The nanobody covered a patch of helices and loops on its target, a winged helix-turn-helix domain-containing protein from Eubacteriales. That surface mixed aromatic side chains with acidic and polar groups. All structures and outcomes here came from computation, so they are plausible predictions that no measurement has checked.

Target sequence: MNKVEVKAYLDNVEVLLTAGEYKLLLSLMENKNRAMTRTKLLEMLWDVDGNFVNDNTLTVTIKRLREKLKNPPCIKTLRGIGYRMEDS

Starting nanobody: QVQLQESGGGLVQPGGSLRLSCIASGRTSSTFNMGWFRQVPGKERTFVSGIFWESGNTYYVNSVKGRFTISRDRAKNTVYLQMNSLKPEDTAVYYCAAAAIGHEDNYWGQGTQVTVSS

The two are predicted to dock like this:
Amino acid sequence: MNKVEVKAYLDNVEVLLTAGEYKLLLSLMENKNRAMTRTKLLEMLWDVDGNFVNDNTLTVTIKRLREKLKNPPCIKTLRGIGYRMEDS
Amino acid sequence: QVQLQESGGGLVQPGGSLRLSCIASGRTSSTFNMGWFRQVPGKERTFVSGIFWESGNTYYVNSVKGRFTISRDRAKNTVYLQMNSLKPEDTAVYYCAAAAIGHEDNYWGQGTQVTVSS
């Protein structure tokens, strides 16, 4: 993936995301209110980075995404399963 | 917890082929990704290829695409790396790697030497 940063806006504040962070956010938004398993999300990140991923790759990427978006309440951790983006 | 054992390394001339194998044993039920890395002396271990265990989806670093093929035999908990059209720059110790849900670090084998020399 090119190293072009992707701009996103949260409450009219610009946020710069890596390609992996952006693809993760987009996947959660496109599947709003559906549980996205750790395995499904990890397989997707292979496609972005061209690197071997392990379970921690997703944990770190979701943590960074949350921090950049100022810990939005809509992104939920589903213990033992994965993550879900919910309506407000 | 998960033990990995590689085999199949050796000496081969440029243009030749080798097939590496990696057998996983132990508590393998949560393993979701297996693959290969390689390392030359004085440099970091680098990714070569991976295979997603359930779907069978494969992924390669650009320098080996079209020449290397990763595959798996789920019944034997084994991954293979078929290496064709080998070049001197493919010379390295090849390591098998596995990742498991709930485990932060990769599991590693002890490595197998591949030497491509005229």
């Amino acid at each position: 993936m090119n190293k072009v940063e992707v701009k996103a806006y949260l409450d009219n504040v610009e946020v710069l995301l890596t390609a992996g962070e952006y693809k993760l956010l987009l996947s959660l938004m496109e599947n709003k209110n559906r549980a996205m398993t750790r395995t499904k999300l990890l397989e997707m990140l292979w496609d972005v980075d061209g690197n071997f991923v392990n379970d921690n790759t997703l944990t770190v990427t979701i943590k960074r995404l949350r921090e950049k978006l100022k810990n939005p309440p809509c992104i939920k951790t589903l213990r033992g399963i994965g993550y879900r983006m919910e309506d407000s | 917890q998960v033990q990995l054992q590689e085999s199949g390394g050796g000496l081969v001339q440029p243009g030749g082929s080798l097939r590496l194998s990696c057998i996983a044993s132990g508590r393998t039920s949560s393993t979701f990704n297996m693959g290969w890395f390689r390392q030359v002396p004085g440099k970091e271990r680098t990714f070569v290829s991976g295979i997603f265990w359930e779907s069978g989806n494969t992924y390669y670093v650009n320098s080996v695409k079209g020449r290397f093929t990763i595959s798996r035999d789920r019944a034997k908990n084994t991954v293979y790396l078929q290496m064709n059209s080998l070049k001197p720059e493919d010379t390295a110790v090849y390591y098998c790697a596995a990742a498991a849900i709930g485990h932060e670090d990769n599991y590693w084998g002890q490595g197998t030497q591949v030497t491509v020399s005229s």

Numbering is sequential along each chain, with no antibody scheme. At the start, binder N33, F37, F47, A97, A99 and N106 surrounded target F52. CDR2, which had its own F52, faced target E43 and W46, while CDR3 reached target R38 and N54 through N56.

## Mutant 1: F32Y

The F32Y variant was predicted to bind far less avidly than the starting design, which remained the incumbent. In CDR1, F32 had rested against target L42, N54 and D55, but the mutant could not be placed reliably. Perhaps the site had no room for the added hydroxyl.

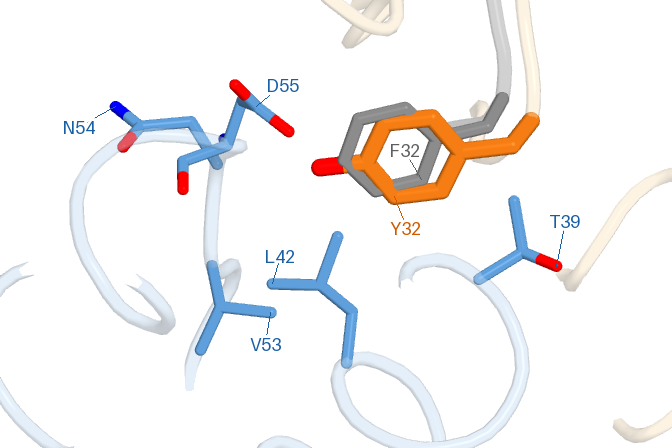
F32Y near target L42, N54 and D55, with the old side chain gray, the new one orange and target residues blue. Throughout, dashed lines are the polar contacts of just the one model drawn; the description keeps to bonds found in a majority of the models.

## Mutant 2: Y59K

In the model, Y59K left the nanobody binding more tightly, and this mutant became the incumbent. The CDR2 tyrosine had simply leaned on target W46. Lysine kept that contact and hydrogen-bonded to the backbone of target W46 and G50, probably because its flexible chain could lie along the ring while its amine reached carbonyls. Binder N57 also met target W46, while binder F47 left target G50.

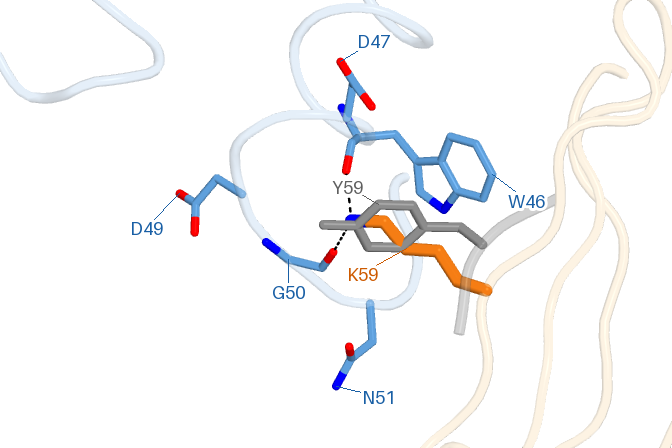
Y59K beside target W46, D49, G50 and N51.

## Mutant 3: E104T

The binder bearing E104T was expected to stick about as well as the incumbent and was not kept. Both CDR3 residues touched target N56, and threonine added a backbone hydrogen bond to target N54. The glutamate's charge seemed dispensable.

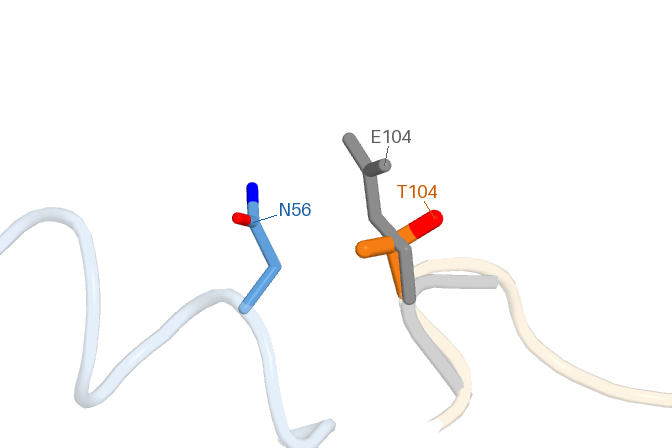
E104T beside target N56.

## Mutant 4: I101L

Next came I101L, which roughly matched the incumbent in predicted binding and did not replace it. This CDR3 side chain shifted from target R38 to T39, and the backbone of binder E104 bonded to target N54. The trade was apparently even.

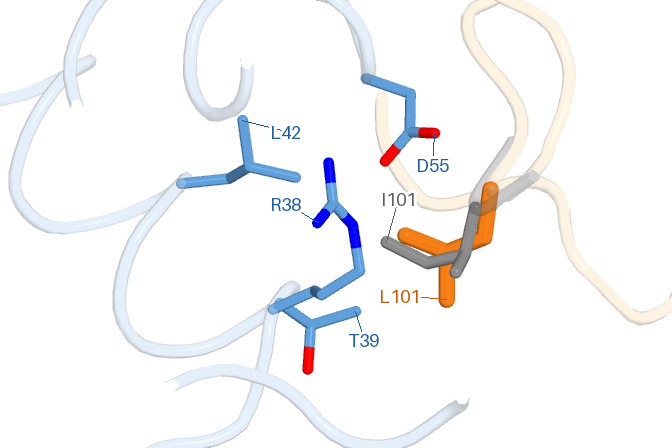
I101L near target R38, T39, L42 and D55.

## Mutant 5: K59R+I101E+G102K+E104D

The K59R+I101E+G102K+E104D variant was computed to bind far less avidly than the incumbent. Arginine lost the lysine's backbone bonds and only grazed target W46, D47 and N51. Binder E101 hydrogen-bonded to target T39 and binder K102 kept the backbone bond to target D55, but binder D104 sat near that same acid. Lost bonds and charge repulsion were plausible causes, though neither was isolated.

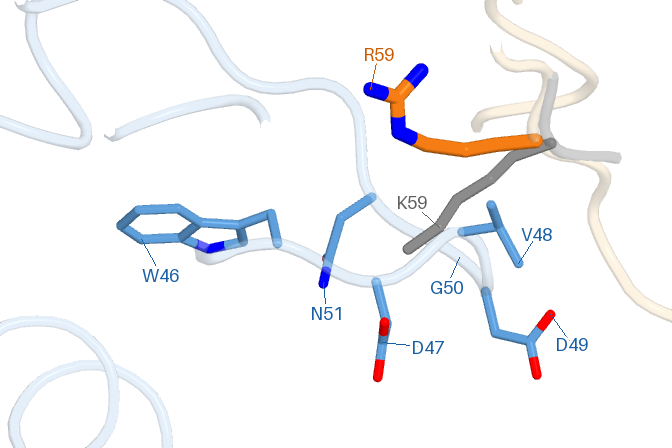
K59R beside target W46 through N51.

## Mutant 6: F52P+W53I+I101L+E104T

By prediction, F52P+W53I+I101L+E104T tightened binding, and all four mutations joined Y59K in the new incumbent. Binder F52 had touched target L42, E43 and W46, whereas proline kept only W46. Binder S55 and N57 gave up their hydrogen bonds to target E43. In exchange, binder N33 packed against target W46, the binder N57 backbone bonded to that tryptophan, and binder K59 reached the backbone of target D49.

Binder position 53 made no lasting contact before or after, L101 only brushed the target, and T104 stayed against target N56. Since I101L and E104T had each been neutral alone, the CDR2 pair was the likelier source of the gain.

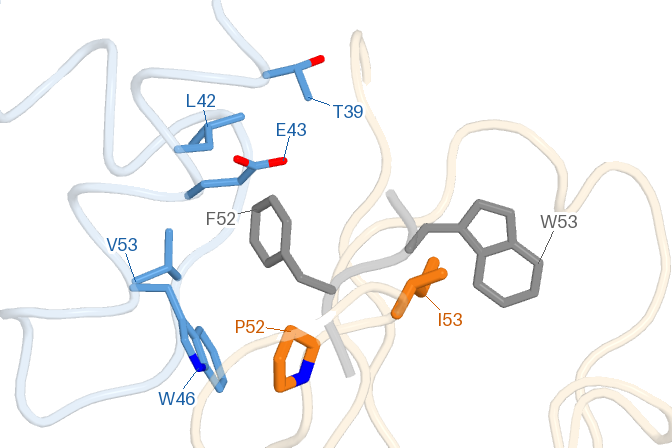
F52P+W53I near target L42, E43 and W46.

## Mutant 7: I51Y

The binder bearing I51Y was predicted to stick far worse than the incumbent. Isoleucine had scarcely reached target W46, and the mutant had no dependable binding arrangement. This position usually points into a nanobody's core, so a bulky ring may have distorted CDR2.

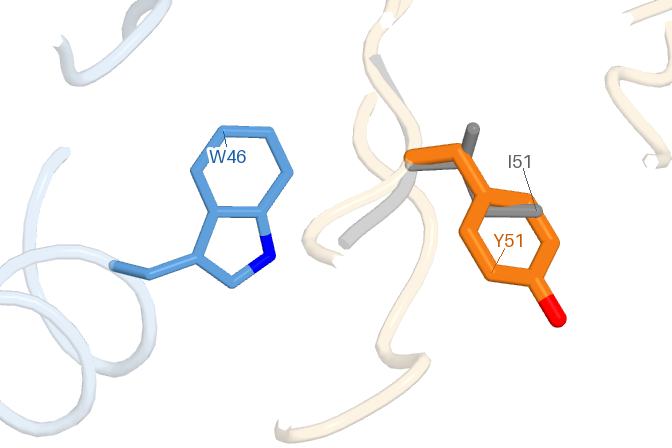
I51Y near target W46, with the variant laid onto the earlier design's pose.

## Mutant 8: N33R

Here the binder carried N33R, which fell far short of the incumbent in modelled binding. Arginine still touched target W46 and F52, but hydrogen-bonded to the backbone of target L42 instead of V53. Binder K59 also lost its bonds to target D49 and N51. Despite new contacts from binder F47 and S55, the longer side chain probably unsettled the fit along the target loop.

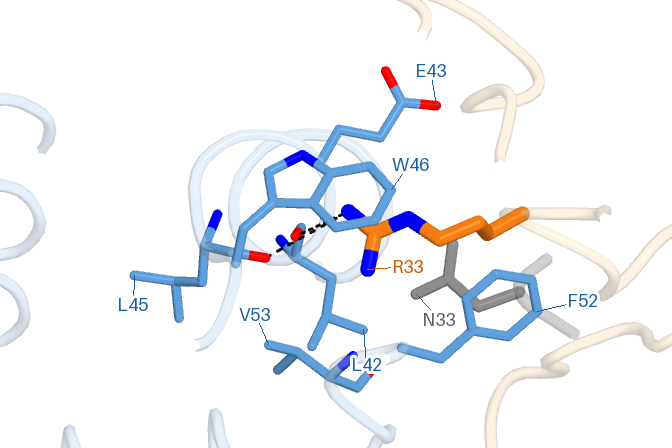
N33R among target L42, W46, F52 and V53.

## Mutant 9: G35E+I51L+K59R+A100F

The G35E+I51L+K59R+A100F variant was expected to bind far less avidly than the incumbent, and no trustworthy complex emerged. Binder G35, I51 and A100 had only skimmed target F52, W46 and D55, respectively. Putting an acid beside target F52 or replacing the hydrogen-bonding lysine could have hurt, but the effects could not be separated.

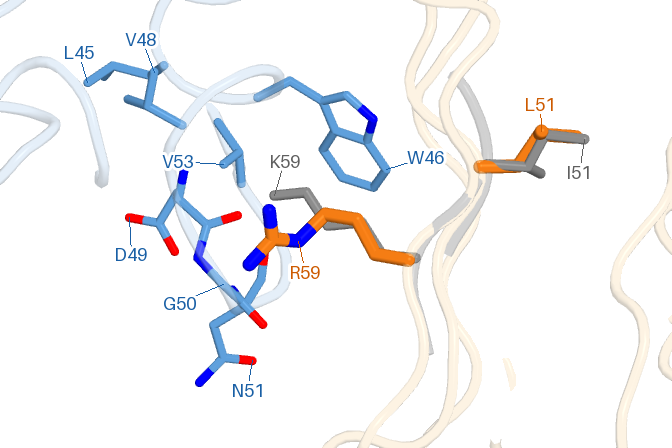
K59R+I51L near target W46, D49 and N51, with the variant laid onto the earlier design's pose.

## Mutant 10: P52Y+N57T+G102A+D105N

In the model, P52Y+N57T+G102A+D105N left the nanobody binding far less tightly than the incumbent. Tyrosine kept contact with target W46 and bonded to the backbone of target T39 and E43, while binder S55 and T57 also bonded to E43. Meanwhile, binder position 57 lost its bond to target W46, and binder K59 released target D49 and N51. The CDR3 mutations altered contacts little, so a shift of CDR2 toward target E43 was one possible cause.

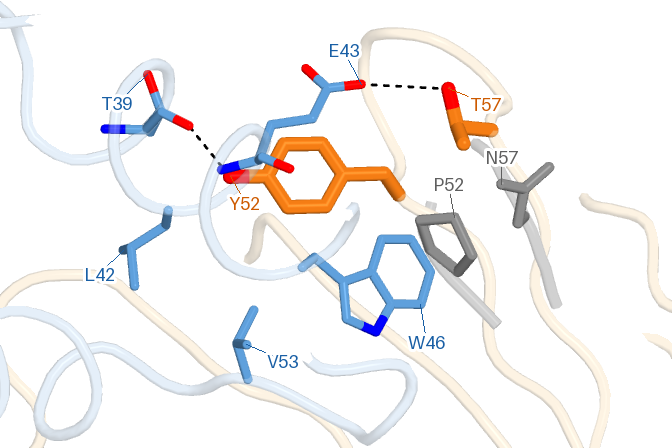
P52Y+N57T near target T39, E43 and W46.

## Mutant 11: K59Y

The binder bearing the reversion K59Y was computed to stick far worse than the incumbent. Tyrosine lay against target W46 and D47 without the lysine's bonds to the backbone of target W46, D49 and N51. Binder N57 lost its bond to target W46 and, with binder S55, returned to target E43, apparently a poor substitute.

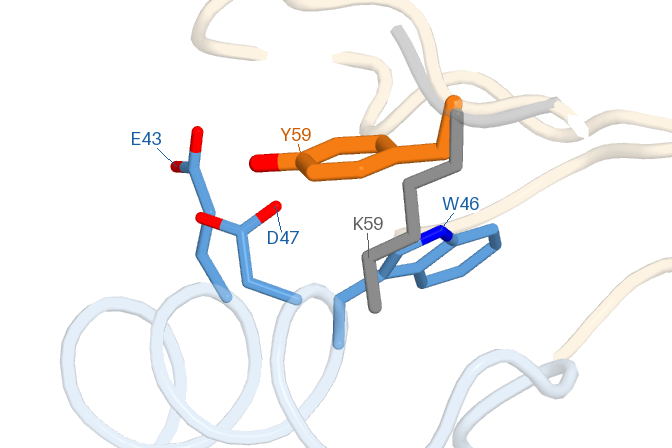
K59Y near target E43, W46 and D47, with the old binder laid onto the new pose.

## Mutant 12: P52S

This mutant carried P52S, which about equalled the incumbent in predicted binding, so proline stayed. Serine preserved the contact with target W46 and hydrogen-bonded to target E43, while binder N57 bonded to target D47. Small size may have mattered more than proline's rigidity.

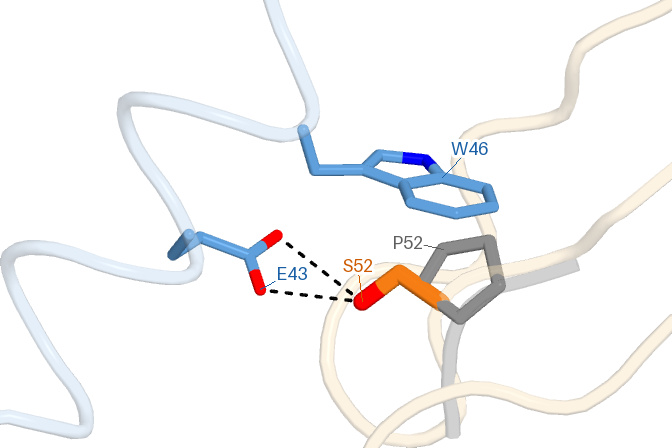
P52S beside target E43 and W46.

## Mutant 13: F32L+N33D+I51M+A97G

The F32L+N33D+I51M+A97G variant was predicted to bind far less avidly than the incumbent, and its position on the target was uncertain. Binder F32 had covered target L42, N54 and D55, while binder N33 and A97 had flanked target F52. Thinner packing and a new charge facing an acidic surface could both have contributed.

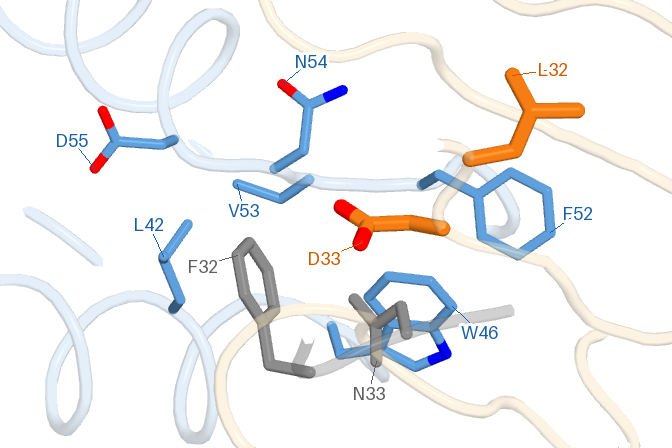
N33D+F32L near target L42, W46, F52 and V53.

## Mutant 14: A97P

As modelled, A97P left binding far weaker than the incumbent's. Proline touched target F52 as alanine had, and binder K59 lost its bond to target N51. That hardly explained so large a drop, but proline may have strained the strand leading into CDR3.

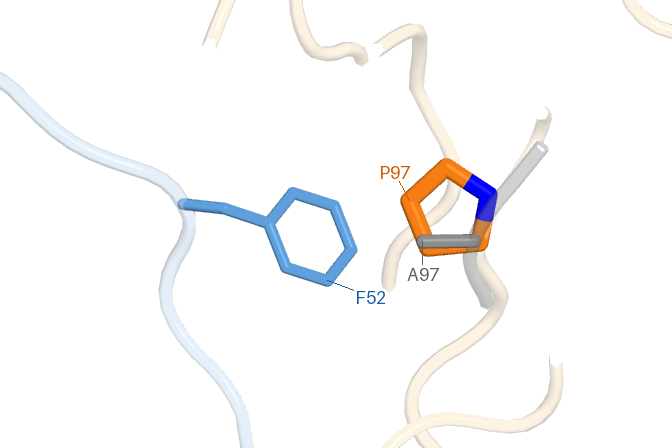
A97P beside target F52.

## Mutant 15: A100L

The binder bearing A100L was expected to stick worse than the incumbent. Like alanine, leucine only grazed target D55, while binder N33 slipped off target W46 and binder K59 lost its bond to target N51. The extra bulk seemed to disturb the fit without adding packing.

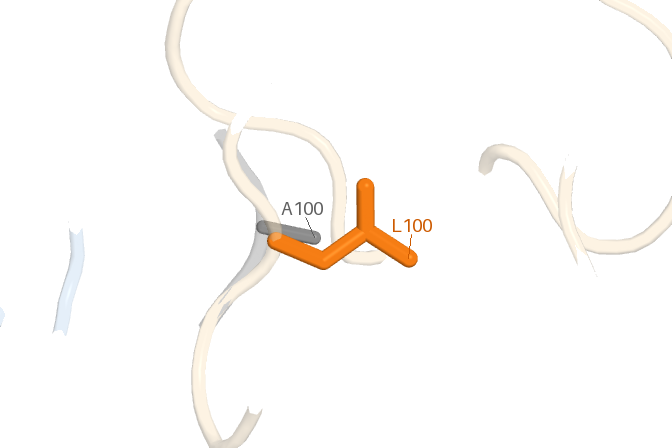
A100L, with no target residue close enough to be drawn.

## Mutant 16: E54P+L101I+T104D+D105N

Then came E54P+L101I+T104D+D105N, which underperformed the incumbent in computed binding. Binder positions 54, 101 and 105 made little or no contact either way. Binder D104 stayed on target N56 and gained a backbone bond to target N54, but lay near target D55, where repulsion may have hurt. Binder A97 also lost touch with target F52.

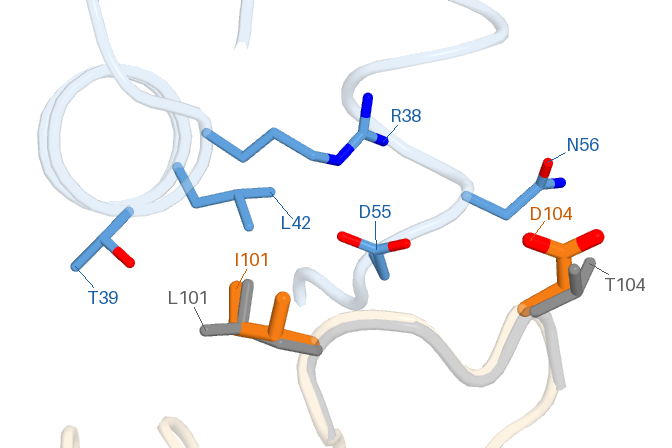
T104D+L101I near target R38, T39, D55 and N56.

## Mutant 17: F32H

The F32H variant was predicted to bind far less avidly than the incumbent. Histidine kept contact with target L42 and N54 but not D55, and binder K59 lost its bond to target N51. A smaller, more polar ring probably filled this site poorly.

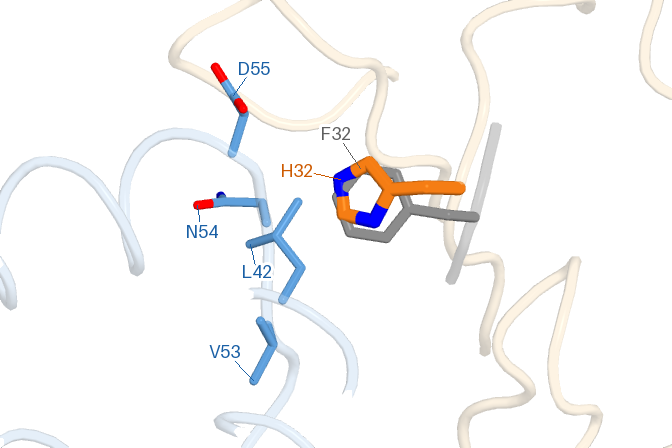
F32H near target L42, V53, N54 and D55.

## The overall best design

The best design was mutant 6, carrying F52P+W53I+Y59K+I101L+E104T relative to the start. It was predicted to bind far better than the starting nanobody, with moderate confidence in its interface.

Final sequence: QVQLQESGGGLVQPGGSLRLSCIASGRTSSTFNMGWFRQVPGKERTFVSGIPIESGNTKYVNSVKGRFTISRDRAKNTVYLQMNSLKPEDTAVYYCAAAALGHTDNYWGQGTQVTVSS

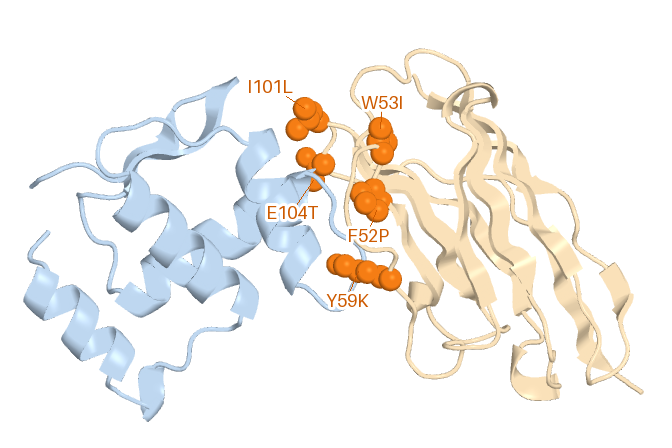
The whole final complex, with the target pale blue, the binder pale orange and side chains that differ from the start as orange spheres.

The predictions favored a binder that enclosed target W46 and F52 and hydrogen-bonded to the nearby backbone. Lysine at binder position 59 had the clearest support, beating tyrosine in both directions. The predictions also preferred phenylalanine at binder position 32 over more polar rings, asparagine at 33 and alanine at 97 and 100, with a small residue, proline or serine, at 52. Binder F37, F47, A99 and N106 completed the pocket for target F52 but were never varied. Binder position 101 accepted isoleucine or leucine, and 104 glutamate or threonine.

Disfavored in the binder were tyrosine at 51, arginine at 33, proline at 97 and extra bulk at 100. Arginine at 59 and aspartate at 104 looked risky too, although they appeared only in combinations. Added hydrogen bonds to target E43 never made up for losing those to the target's loop backbone.